The target is a DUF465 domain-containing protein from an unclassified Nitrobacter.

Target sequence, possibly one domain of the protein: MHHVLIQERTKQLISDLRGLIHLLDRNIQLAEKAQNSGIPNLDRLASARKLKGRKDALIATICRLR

Starting nanobody, numbered sequentially along the chain: DVQLVESGGGLVQPGGSLRLSCAASGDFFGLYIMGWYRQAPGKQRELVATIFPLGRTNYADSVKGRFTISRDNAKNTVYLQMNSLRPEDTAVYYCNAKDVARIFSDDGYWGQGTLVTVSS

All structures and effects on binding described here are computed by a model, and none is measured.

Round 1 makes two replacements in the nanobody, L31->M in CDR1 and N58->E in CDR2, and the variant is predicted to bind better. L31 lies against the target's L20 and R54, whereas the longer, more flexible methionine reaches the target's L24, R54 and L58. N58 has no lasting contact, but the glutamate forms a salt bridge with the target's R9. Nearby, the binder's V100 picks up the target's L58, while the backbone of its A101 loses a hydrogen bond to the target's T61. Either the hydrophobic fit or the new charge pair could account for the gain. The variant becomes the parent sequence.

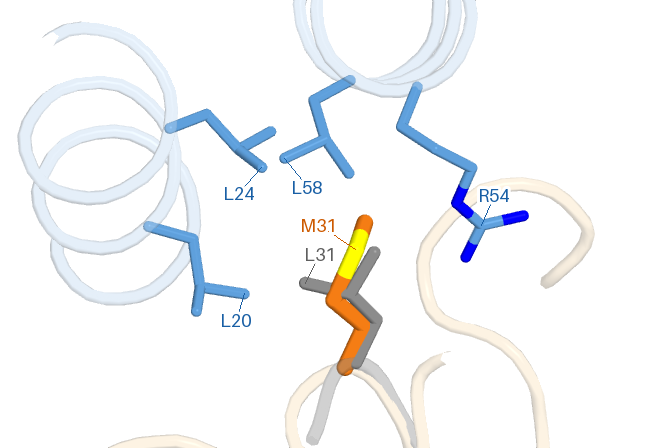
L31->M beside the target's L20, L24, R54 and L58, with the old side chain in gray, the new one in orange and target residues in blue. Each close-up shows one of several predicted models, with close polar atoms joined by dashes; the text follows the consensus of the predictions, so the two can differ.

Round 2 combines F28->L in CDR1 with L54->F in CDR2, and the pair is expected to hurt. The binder's F28 spreads over the target's K50, L51 and R54, of which leucine keeps only R54. At binder position 54, phenylalanine retains the target's G19 and L20 and adds D16 and L23. The lost coverage at 28 may be the cost, or the ring at 54 may fit poorly despite touching more of the helix. Neither replacement is kept.

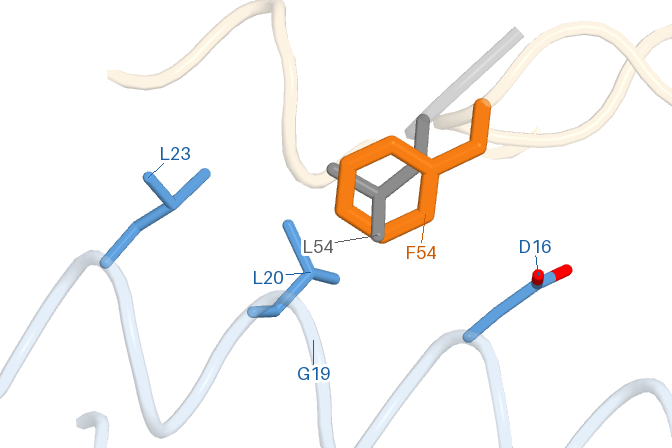
L54->F with the target's D16, G19, L20 and L23.

In round 3, R56->H in CDR2 makes the nanobody less likely to bind, by the model. The arginine rests on the target's Q12, hydrogen bonds to it and forms a salt bridge with the target's D16. Histidine still touches Q12 but makes neither polar interaction, probably because it is shorter and mostly uncharged at neutral pH. The binder's V100 also loses the target's L58. R56 stays.

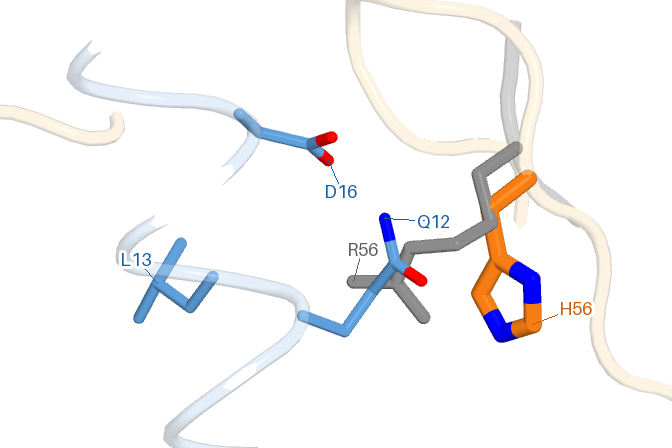
R56->H with the target's Q12, L13 and D16.

Round 4 tries F52->Y and L54->T, both in CDR2, and predicted binding is far worse. In the parent sequence, F52 sits on the target's L13, and L54 covers the target's G19 and L20. The model cannot place the variant reliably, so its contacts are unknown. Both replacements bring a hydroxyl to a largely nonpolar surface, a plausible penalty, though their effects cannot be separated. Both are discarded.

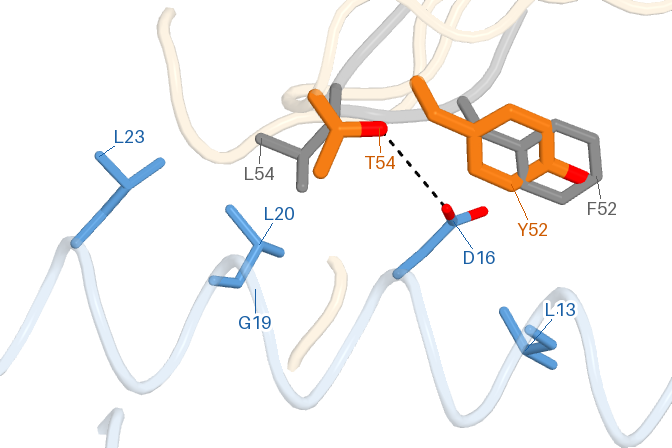
L54->T and F52->Y with the target's L13, D16, G19, L20 and L23.

With D27->T in CDR1, round 5 leaves predicted binding about where it was. The aspartate forms a salt bridge with the target's K50, while threonine finds no regular partner, and the binder's M31 slips off the target's L24. The salt bridge therefore seems to be worth little, as is common for charge pairs exposed to water. The parent sequence keeps D27.

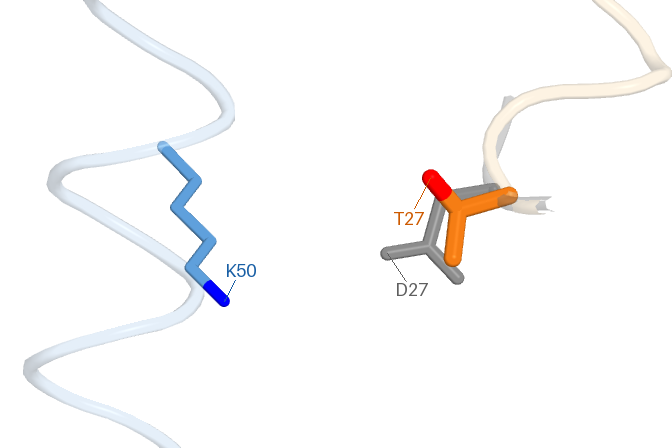
D27->T with the target's K50.

Round 6, S105->T in CDR3, is expected to make little difference. Neither serine nor threonine holds a contact with the target, so the extra methyl group apparently has nothing to fill. The neighboring binder residue F104 gains a contact with the target's T61, without a clear benefit. The replacement is not carried forward.

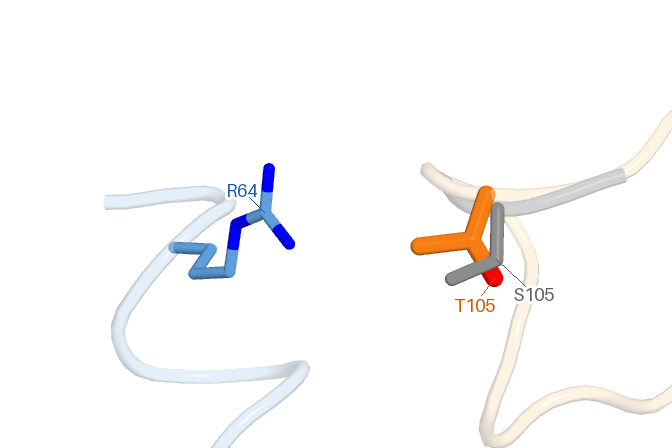
S105->T with the target's R64.

Round 7 makes the single replacement L54->Y in CDR2, which is expected to hurt a great deal. Leucine fits against the target's G19 and L20, where glycine's lack of a side chain lets it approach the helix closely. With tyrosine, no dependable binding arrangement emerges. A compact, nonpolar side chain seems to suit this spot, a reading that also agrees with the phenylalanine and threonine variants, although each of those carries a second replacement. The binder's L54 is retained.

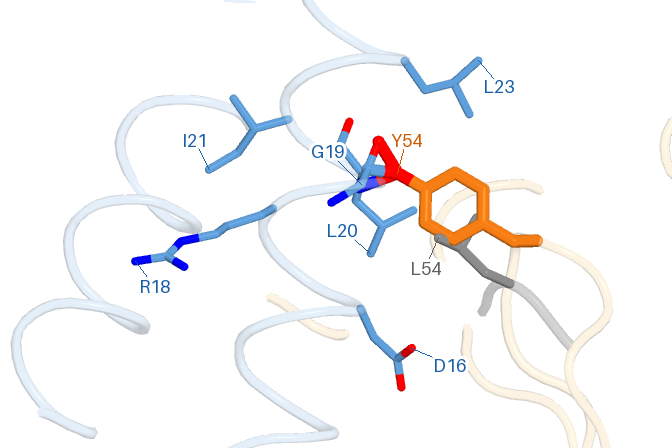
L54->Y with the target's D16, R18, G19, L20, I21 and L23.

Round 8 pairs F28->L in CDR1 with V100->G in CDR3, and this nanobody is predicted to bind worse. Leucine at 28 holds the target's L51 and R54 but lets go of K50. V100 nestles against the target's L17 and L58, whereas glycine only grazes those residues and T61.

The rest of the interface shifts as well. The binder's M31, F52 and L54 lose the target's L58, L13 and L20, respectively, while F52 gains the target's D16 and the A101 backbone recovers its hydrogen bond to the target's T61. Removing the valine side chain plausibly leaves a hydrophobic gap and loosens the loop, but the pair does not isolate that effect. The parent sequence is unchanged.

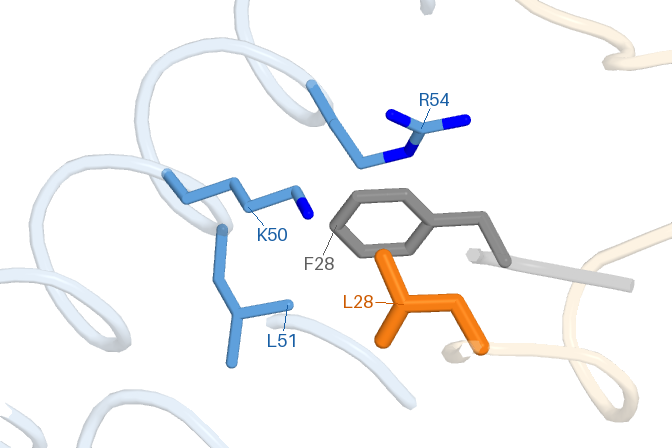
F28->L with the target's K50, L51 and R54.

In round 9, F28->L comes with A101->V in CDR3, and the result is more likely to bind, by the model. Leucine at 28 now keeps the target's K50 and R54 and gives up L51. A101 only skims the target's R54, A57, L58 and T61, while valine settles onto R54, A57 and L58. The binder's F52 gains the target's D16, M31 loses the target's L58, and the salt bridge from the binder's E58 to the target's R9 disappears.

Valine may fill space that alanine leaves open. Since F28->L also appears in two variants with worse predictions, A101->V is the likelier source of the gain, though neither is tested alone. Both enter the parent sequence.

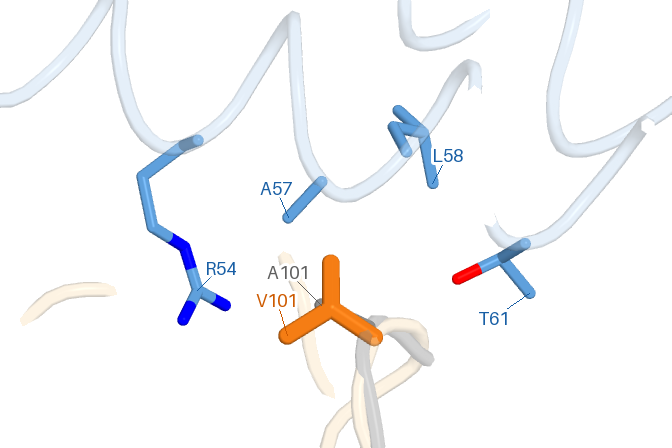
A101->V with the target's R54, A57, L58 and T61.

Round 10 shortens a CDR1 side chain with I33->V, and predicted binding gets worse. Isoleucine just brushes the target's L13, and valine has no persistent contact. The binder's F52, V100 and I103 also lose the target's D16, L58 and T61, respectively, although M31 regains the target's L58. These scattered changes suggest that I33 helps support the neighboring loops, which would make it more important than its light contact implies. I33 remains.

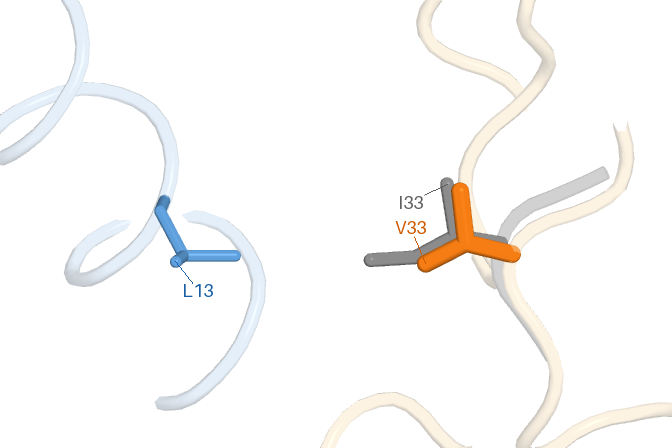
I33->V with the target's L13.

Round 11 introduces F104->E in CDR3, and the nanobody is about as likely to bind as before, by the model. Phenylalanine lies against the target's R64 and L65. Glutamate keeps L65 and forms a salt bridge with R64. The backbone of the binder's V101 gains hydrogen bonds to the target's T61 and R64, and V100 reaches the target's L20, but I103 comes away from the target's T61 and L65. The polar gains may roughly offset the lost packing, as an arginine can partner either a ring or an acid. F104 stays in the parent sequence.

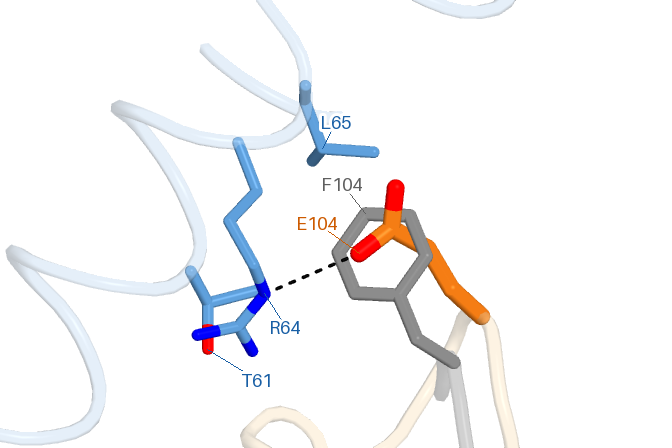
F104->E with the target's T61, R64 and L65.

The replacement in round 12, I103->L in CDR3, is expected to help. Isoleucine packs against the target's T61 and L65, while leucine makes only glancing contact with the target's L13 and T61. The contacts do not explain the improvement. One possibility is that leucine, which branches farther from the backbone, lets the loop adopt a more comfortable shape. The parent sequence now carries L103.

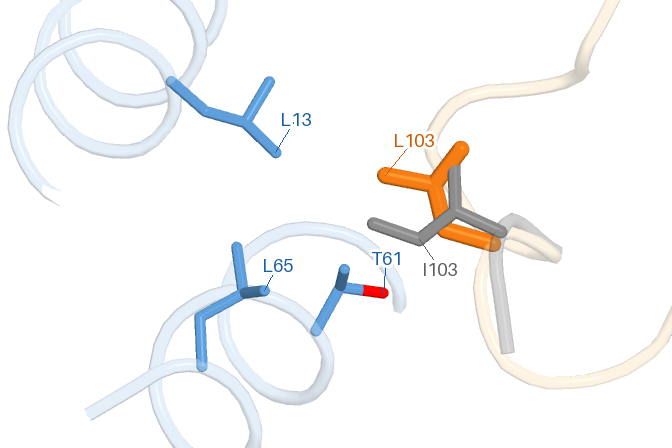
I103->L with the target's L13, T61 and L65.

Round 13 brings together G30->D in CDR1 and R56->K in CDR2, giving a variant predicted to bind much worse. G30 is in faint contact with the target's L20, and aspartate makes no stable contact. Lysine at 56 preserves the salt bridge to the target's D16 and still touches Q12, but lacks arginine's hydrogen bond to Q12 and its packing against D16. The binder's F52 loses D16 too.

Positive charge alone may not replace arginine's broad guanidinium group. Aspartate could also disturb a loop shape that needs glycine, so the loss cannot be assigned to either replacement. Both are dropped.

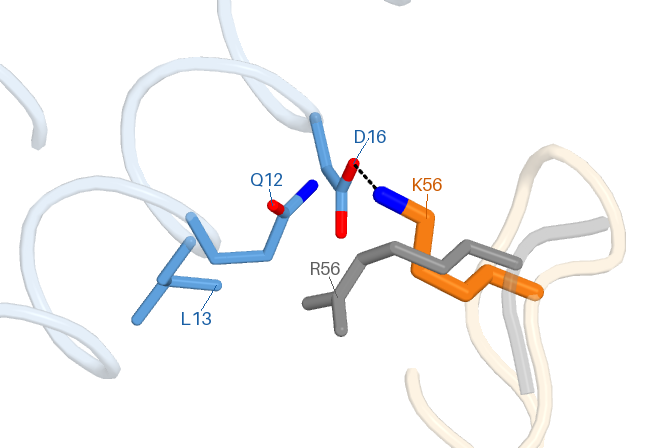
R56->K with the target's Q12, L13 and D16.

In round 14, the CDR2 replacements P53->Y and E58->Q are together expected to hurt badly. Proline rests on the target's L20, and tyrosine extends to L23 as well. The binder's E58 lightly touches the target's Q12, which glutamine does not maintain. The binder's F52 moves from the target's L13 to L20, and in CDR1, D27 loses its salt bridge to the target's K50 and L28 loses the target's R54. A bulky ring in place of rigid proline may shift the whole nanobody, but the lost negative charge could matter too. Neither replacement is adopted.

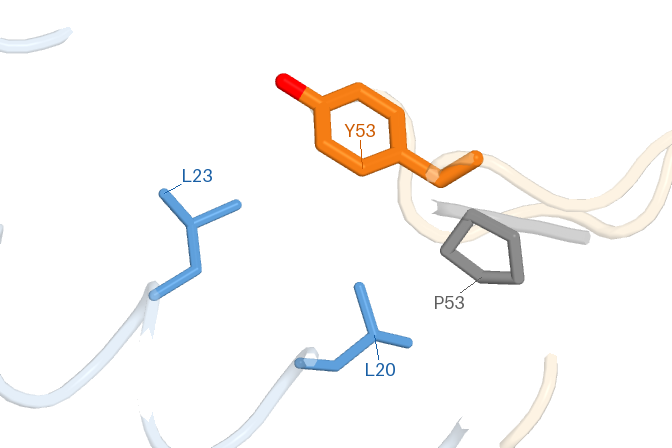
P53->Y with the target's L20 and L23.

Round 15 restores the starting residue with E58->N in CDR2, and the nanobody is far less likely to bind, by the model. Glutamate's slight contact with the target's Q12 goes, asparagine makes no lasting contact, and the binder's L103 gains packing on the target's L13. Such small changes do not account for so large a drop. Attraction to the positively charged target is a possible reason, consistent with both the asparagine and glutamine variants and with the earlier salt bridge to its R9. The result also suggests that N58->E contributes to the gain in round 1. E58 is kept.

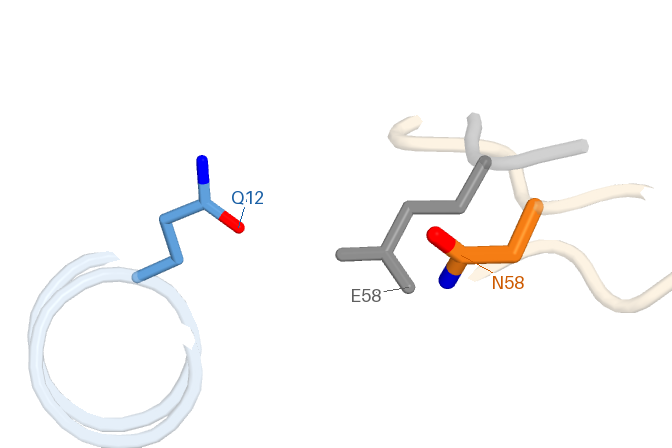
E58->N with the target's Q12.

Round 16 makes M31->D in CDR1 and R56->N in CDR2, and the variant is predicted to bind far worse. In the parent sequence, M31 lies across the target's L20, L24 and R54, and R56 engages the target's Q12 and D16. The model finds no convincing placement for the variant. Aspartate would put a charge against leucines, and asparagine cannot form a salt bridge with D16, so either could be responsible. The parent sequence stands.

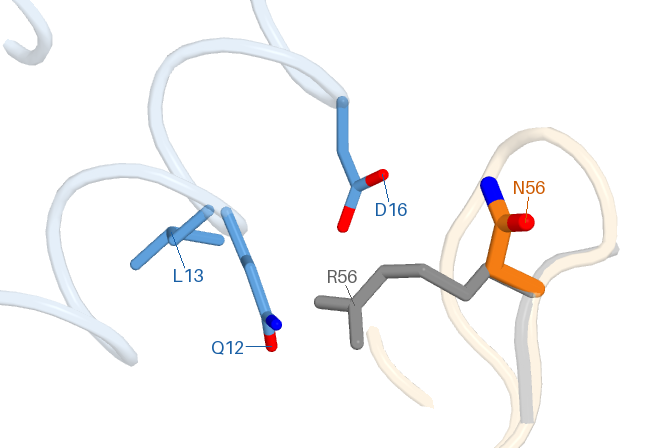
R56->N with the target's Q12, L13 and D16, shown with the variant laid onto the parent sequence's pose.

The best design is the one from round 12, carrying F28->L, L31->M, N58->E, A101->V and I103->L. It is predicted to bind far better than the starting nanobody, and the model is moderately confident of its interface.

Final sequence: DVQLVESGGGLVQPGGSLRLSCAASGDLFGMYIMGWYRQAPGKQRELVATIFPLGRTEYADSVKGRFTISRDNAKNTVYLQMNSLRPEDTAVYYCNAKDVVRLFSDDGYWGQGTLVTVSS

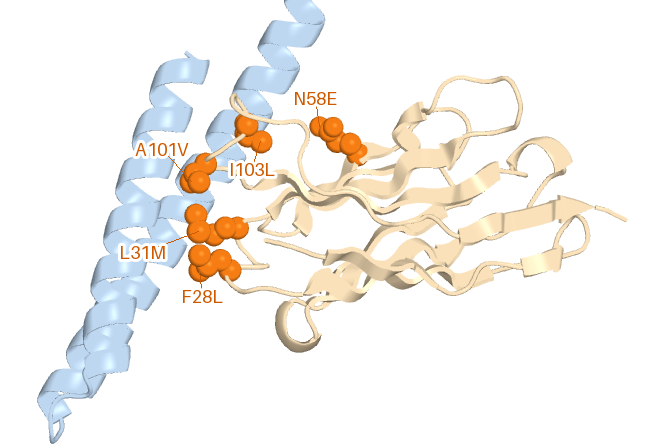
The whole final complex, with the target in pale blue, the binder in pale orange and the side chains that differ from the start as orange spheres.

Against this target, the predictions favor well-fitted nonpolar side chains over its leucine-rich helices. In the binder, F52 covers the target's L13, P53 and L54 cover its G19 and L20 region, and M31 spans its L20, L24 and R54. The binder's V100 and V101 fill in around the target's L17, A57 and L58, and L28 lies along the target's K50 and R54. Isoleucine is preferred to valine at binder position 33, and leucine to isoleucine at 103, although both make little direct contact.

Among polar residues, the predictions favor arginine at binder position 56, facing the target's Q12 and D16, and glutamate at 58. The binder's D99 pairs with the target's R54 but is never varied. Binder positions 27, 104 and 105 tolerate the replacements tried, without gain. The clearest things to avoid are tyrosine at binder position 54, histidine at 56 and asparagine at 58. On the weaker evidence of paired replacements, the predictions also disfavor polar groups on the hydrophobic patch, a large ring at 53 and glycine at 100.